The target is a transposase IS200-like domain-containing protein from Bacteroidales, and the sequence used here may be just one domain of it. The site is a helical surface where hydrophobic side chains lie among polar and charged ones.

Target sequence: MEALGNIYHLIFQTRDFGVAIPPLHRDEFFDAIALLFSNRHCPVYAVRGDMHHVHILTEIPLRKNVKKLIEKIKNISCFRAAGILDMERFGGWLKCCLSFIVERDRLPFWVDYIEQQDTIHSKMSWMQEKRQFMNYNLF

The starting design is a helical minibinder of 82 residues: DLELVRLYLIQAAIALDKYKAAKKAGDKKGASIFKAISRSLSKKAKAVFTKIEKSLSREDRIYYEDVMDEVEEEIDNDDDDN

Backbone model:
Amino acid sequence: MEALGNIYHLIFQTRDFGVAIPPLHRDEFFDAIALLFSNRHCPVYAVRGDMHHVHILTEIPLRKNVKKLIEKIKNISCFRAAGILDMERFGGWLKCCLSFIVERDRLPFWVDYIEQQDTIHSKMSWMQEKRQFMNYNLF
Amino acid sequence: DLELVRLYLIQAAIALDKYKAAKKAGDKKGASIFKAISRSLSKKAKAVFTKIEKSLSREDRIYYEDVMDEVEEEIDNDDDDN
């Protein structure tokens, strides 16, 4: 049995500034990332983003090495991305990710925020949204 | 050589996808063949990686180790059981 963990709001950012995550299979790709966490006993509460980033809201057990877990999931998702997205090449993730430990009573707010990503990015770029997260930790 | 590691791993993943499709279709002979192909390709990737491992950056070494571990785990565990 694993102990209760901290709830992390993680943000993976692509290296490319163009259409790095095309829309056609984007949800499949995000769901695959969620599966990588859940298969490692990290429940995922929300996973969505746009062509340049993905928000991941997940609970990571206290016994796990968070930095090593994130690195592994980035590597596996990067390897599988081109096939899932039906594209020639995925340009990879930025080395660091943004992270913040979320209070449990704020969890419904962040689930709602992350699930609205399509609506948000119909009007706002990731660069504009990112300004809200400038105080997050860098892993 | 690193490109060869990458190509072997891509081909192993493709073989695993074909294995899953054959298993779902009830084609036991096809499933056995594709699983064997994926295992052979995984072994080839590891062999090449071992030869070049010392010349790789820490980042590249960890990347391919993580991918090789995932492919091997998938070969050893049926996705249908999970």

The site comprises target residues L35, L36, N39, R40, E71, K72, N75, I76, F79 and R80. Every structure and effect described here comes from comparing computed models, and none is measured. Each design mutates the incumbent, the best binder so far.

The I62->N/Y63->H/E70->F variant is predicted to engage the target less strongly than the starting design, which remains the incumbent. These positions lie on binder helix 3, where I62 rests against target E71, Y63 against target N75, C78 and F79, and E70 against target I76 while forming a salt bridge with target R40. The variant cannot be placed reliably, and lost charge pairing or altered packing could each be responsible.

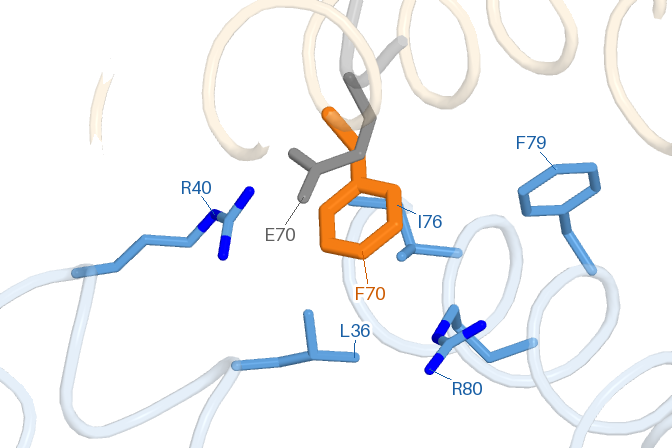
E70->F is shown with target L36, R40, I76, F79 and R80, with the old side chain gray, the new one orange and target residues blue. These views use one predicted model apiece and draw its polar contacts as dashes; the description keeps to bonds found in a majority of the models.

The next design tries D17->E/E70->R, and modelled binding drops sharply. Binder D17, on helix 1, only grazes target R80, whereas E70 pairs with target R40. Arginine at 70 would set one positive charge against another, a plausible reason why no dependable binding mode emerges, although the mutations are not separated.

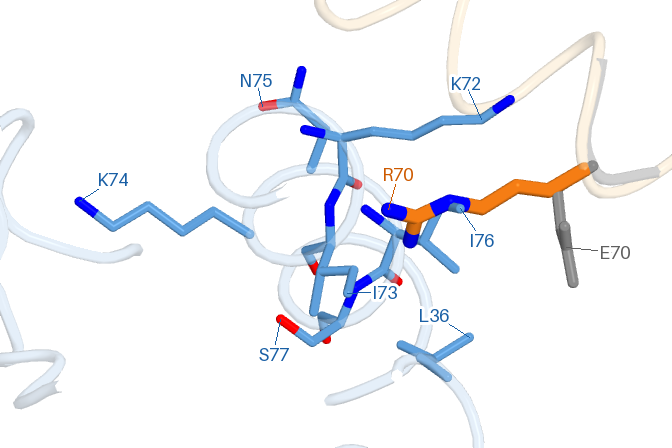
E70->R is overlaid on the earlier design's pose, near target residues including L36, K72, N75 and I76.

After D69->E/D78->A, the predicted affinity is higher, and this design becomes the incumbent. Neither aspartate, both on binder helix 3, has a lasting contact with the target, and nor does the new A78. E69, however, forms a salt bridge with target K72. Glutamate is one methylene longer than aspartate, so added reach is a likely explanation, though alanine may also favor the helix.

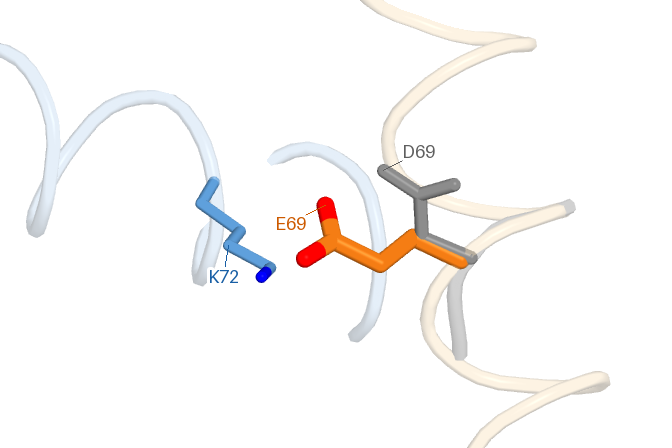
D69->E is shown beside target K72.

A check of L9->V/I62->R/V67->N puts computed affinity far below the incumbent's. Binder L9 on helix 1 and V67 on helix 3 both lie against target F79, with I62 beside target E71. The variant's position is uncertain, but a shorter side chain at 9 and a polar one at 67 would plausibly strip hydrophobic cover from the target's ring.

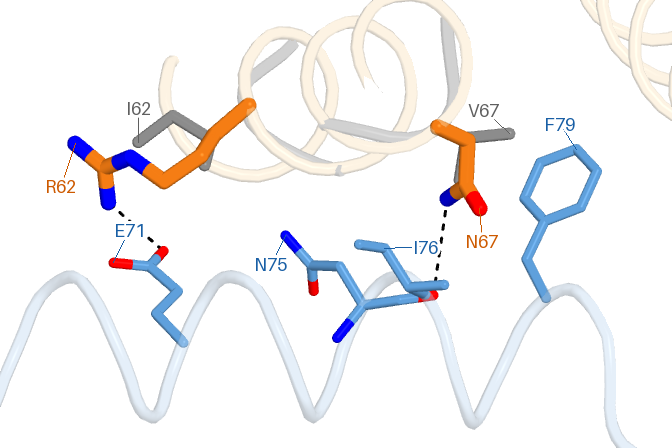
V67->N and I62->R are shown with target E71, N75, I76 and F79.

Modelling suggests that, upon I10->M/S42->A/E73->I, the binder gains affinity, and all three mutations are carried forward. On helix 1, M10 meets target F79 as isoleucine does, while position 42 on helix 2 stays out of the interface. On helix 3, E73 merely brushes target R40, but I73 settles against target N39.

Other binder residues adjust too: A13 shifts from target F79 to R80, Y63 trades contact with target C78 for a hydrogen bond to the backbone of target F79, and E69 adds a salt bridge to target R40. The benefit may come from this broader resettling, and no single mutation can claim it.

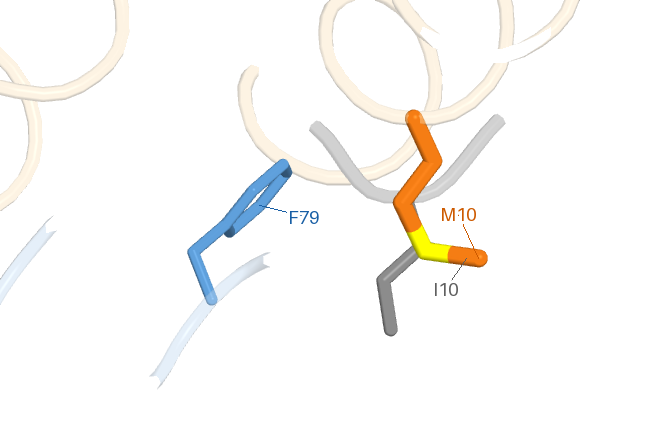
I10->M is shown beside target F79.

The M10->I/I62->H variant is expected to engage the target far less strongly than the incumbent. Locally little changes: binder residue 10 still meets target F79, and residue 62 still skims target E71 and N75. Farther off, binder Y63 regains target C78, but E69 loses its bridge to target R40 and its packing on target K72, and E70 parts from target L36. The cost may therefore be indirect.

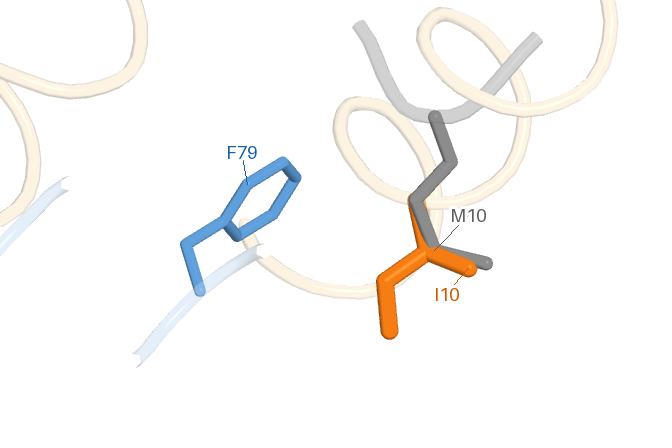
M10->I is shown beside target F79.

With E70->N alone, binding falls steeply in the model. Binder E70 lies against target L36 and I76 and pairs its charge with target R40. Asparagine is shorter and neutral, and the variant has no well-defined placement. This isolated mutation suggests that a polar side chain is not enough here without glutamate's charge or reach.

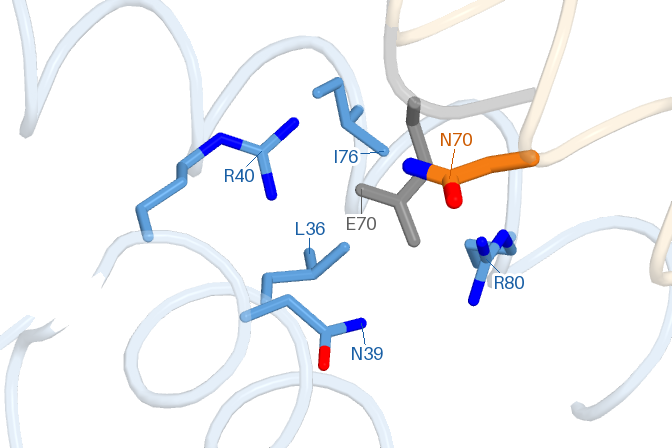
E70->N is shown with target L36, N39, R40, I76 and R80.

After Y64->F/I73->W/N77->R, all on binder helix 3, the computed affinity is lower. Residue 64 loses its faint touch on target F79. In the incumbent, I73 packs against target N39 and N77 hydrogen-bonds to it, but the bulkier W73 and R77 only graze it, perhaps because they fit poorly. Binder A13 also slips from target R80 back to F79, Y63 loses its bond to the target backbone, and E69 lets go of target R40.

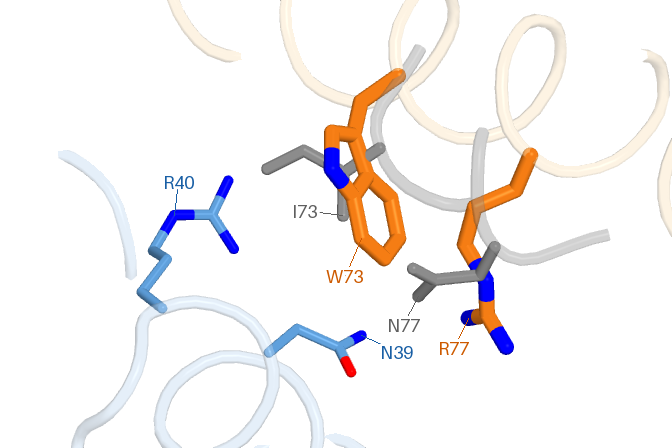
I73->W and N77->R are shown with target N39 and R40.

For N77->K, the prediction points to higher affinity, making this the incumbent. Lysine keeps the hydrogen bond to target N39, and binder E74 now bonds to that residue as well. The flexible lysine may help orient E74, about one helical turn away, while still serving as a donor itself.

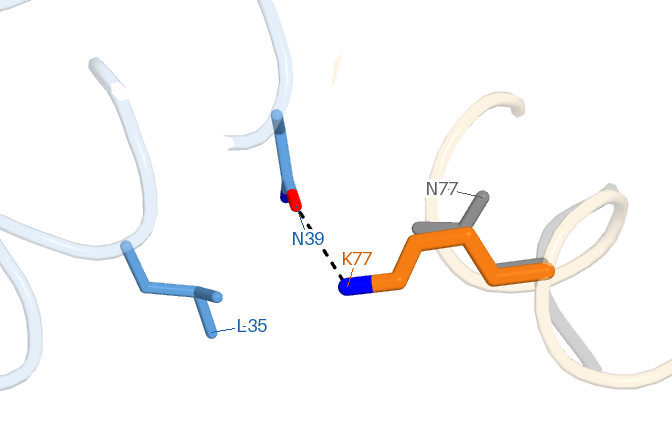
N77->K is shown with target L35 and N39.

Modelling suggests that M10->W/D17->E/D66->S costs the binder a great deal of affinity. In the incumbent, M10 lightly touches target F79, D17 forms a salt bridge with target R80, and D66 on helix 3 nestles among target K72, N75 and I76, hydrogen-bonding to N75. Serine may be too short for that role, or tryptophan too large at 10, but without a trustworthy pose the cause stays open.

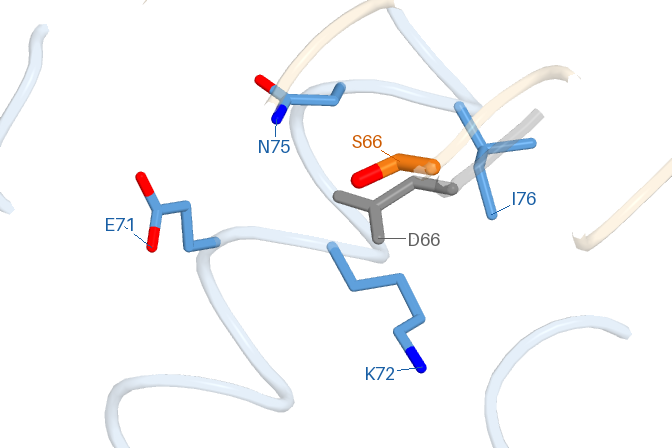
D66->S is shown with target E71, K72, N75 and I76.

The V67->I/E69->D/K77->D variant engages the target much less strongly than the incumbent in the prediction. Binder I67 still contacts target F79. The shorter D69 keeps the bridge to target K72 but no longer packs against it or reaches target R40, and D77, unable to donate a side-chain hydrogen bond, leaves target N39. Binder Y63 also loses its bond to the target backbone, and E70 its contacts with target L36 and N39. Matching charge at 69 seems insufficient without matching length, though the blame may be shared.

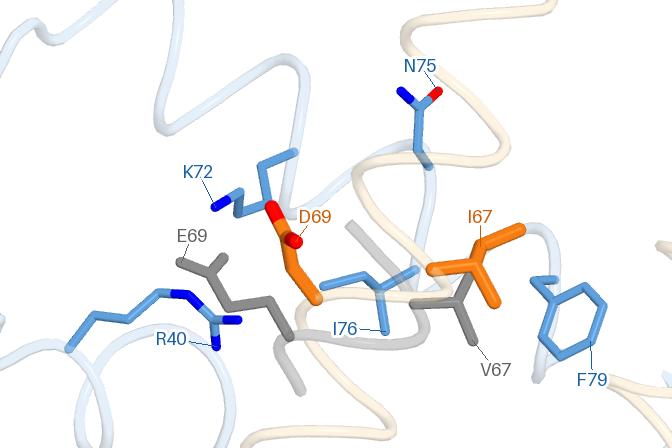
E69->D and V67->I are shown with target R40, K72, N75, I76 and F79.

Another design tries D66->E, and predicted binding drops heavily. Glutamate retains the hydrogen bond to target N75 and still lies against target K72 and I76, but its packing on N75 disappears, as does that of binder E69 on target K72. These modest changes do not fully explain so large a loss. The extra length that appears useful at 69 may be hard to accommodate at 66.

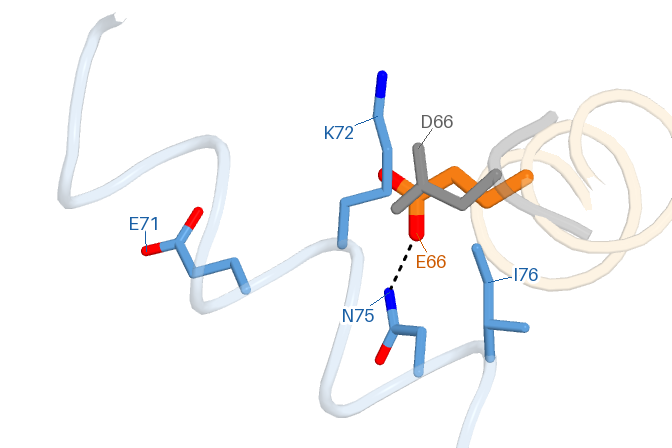
D66->E is shown with target E71, K72, N75 and I76.

After E70->K, the expected affinity is far lower. The incumbent's E70 touches target L36 and I76, hydrogen-bonds to target N39 and bridges to target R40. Lysine offers a long chain with the opposite charge, and no convincing complex results, consistent with losing the attraction to that arginine.

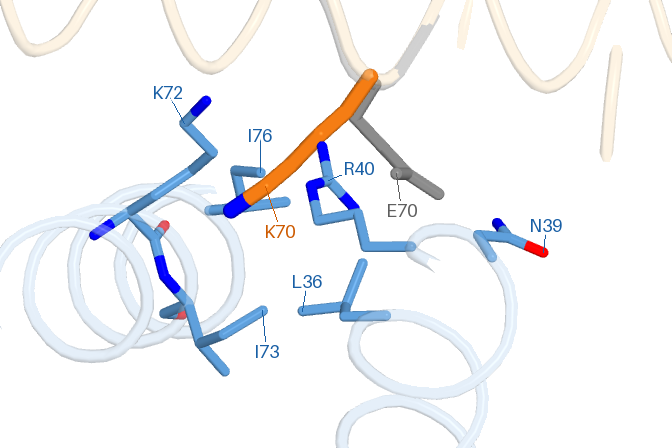
E70->K is overlaid on the earlier design's pose, near target residues including L36, N39, R40 and I76.

A check of R6->M/E70->L shows computed affinity down by a wide margin. Binder R6, on helix 1, has only a glancing contact with target F79. Leucine at 70 might suit target L36 and I76, but it cannot replace glutamate's polar bonds, and the variant finds no reliable pose. Alongside the isolated mutations at 70, this suggests that the lost carboxylate is the main problem.

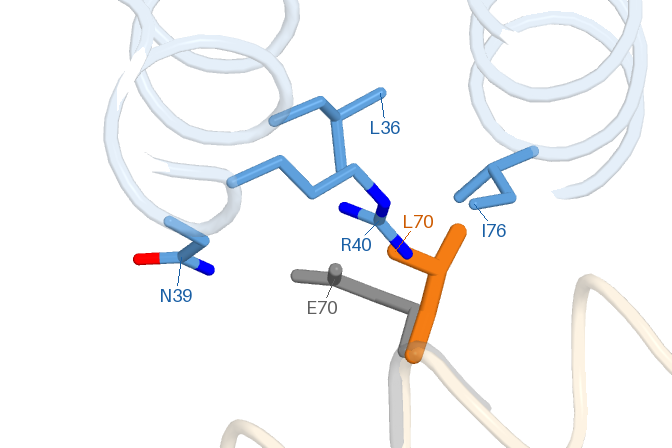
E70->L is overlaid on the earlier design's pose, with target L36, N39, R40 and I76.

Upon I62->Y/Y63->N/K77->L, modelling suggests a large loss of affinity. Binder I62 is only at the fringe of target E71 and N75, but Y63 presses against target N75 and F79 and bonds to the latter's backbone, while K77 bonds to target N39. The variant's placement is unresolved. Losing the ring at 63 and the donor at 77 could both contribute.

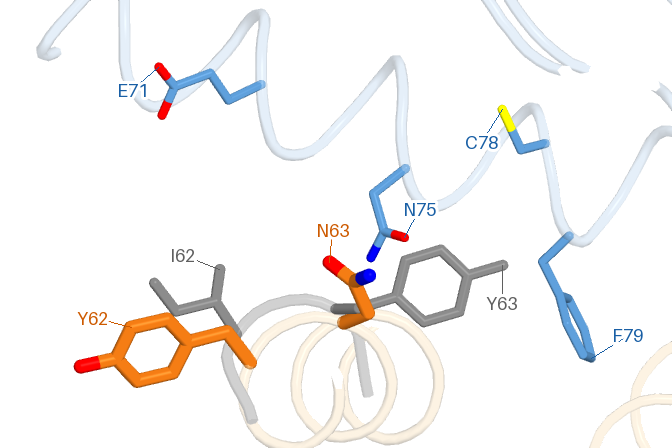
Y63->N and I62->Y are shown with target E71, N75, C78 and F79.

The K35->R/I62->T/Y63->F variant is predicted to engage the target more strongly than the incumbent, and replaces it. Binder residue 35, on helix 2, makes no persistent target contact in either form, and T62 just brushes target N75. F63 preserves the packing against target N75 and F79 while giving up tyrosine's hydrogen bond. The ring thus appears to matter more than the hydroxyl, although the contacts do not reveal which mutation brings the gain.

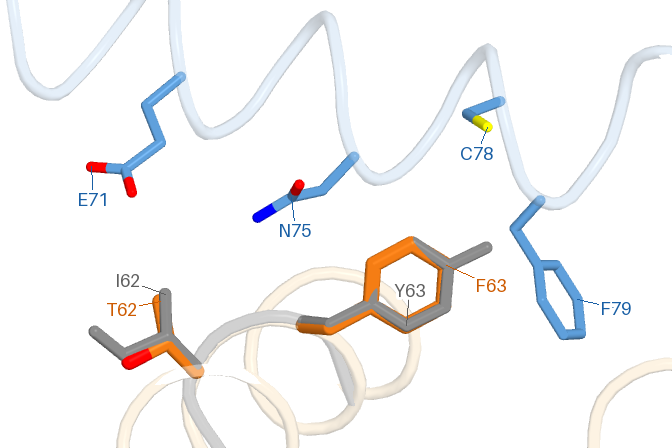
Y63->F and I62->T are shown with target E71, N75, C78 and F79.

This design is the best overall, with a confidently modelled interface and far better predicted binding than the start. It carries I10->M/K35->R/S42->A/I62->T/Y63->F/D69->E/E73->I/N77->K/D78->A.

Final sequence: DLELVRLYLMQAAIALDKYKAAKKAGDKKGASIFRAISRSLAKKAKAVFTKIEKSLSREDRTFYEDVMEEVEIEIDKADDDN

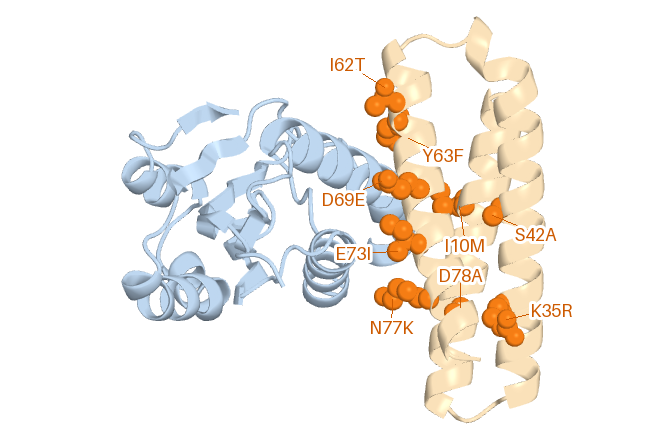
The whole final complex is shown with the target pale blue, the binder pale orange and side chains that differ from the start as orange spheres.

For this target, the predictions favor a binder whose helix 3 presents acidic side chains of particular lengths. Aspartate at 66 fits against target K72, N75 and I76, glutamate at 69 reaches target R40 and K72, and glutamate at 70 joins target R40 and N39 while lying on L36 and I76. From helix 1, binder A13 and D17 meet target R80. The models also favor hydrophobic cover for target F79, supplied by binder L9, F63, Y64 and V67. Around target N39, they favor moderate hydrophobic bulk at binder position 73 and hydrogen-bonding partners at 74 and 77, with lysine preferred at 77.

The predictions argue most directly against neutralizing or reversing the charge of binder E70 and against lengthening D66. With less certainty, since these mutations come in combination, they also discourage shortening E69, making 67 polar, removing the six-membered ring at 63, and placing a very bulky residue at 73 or an acidic one at 77.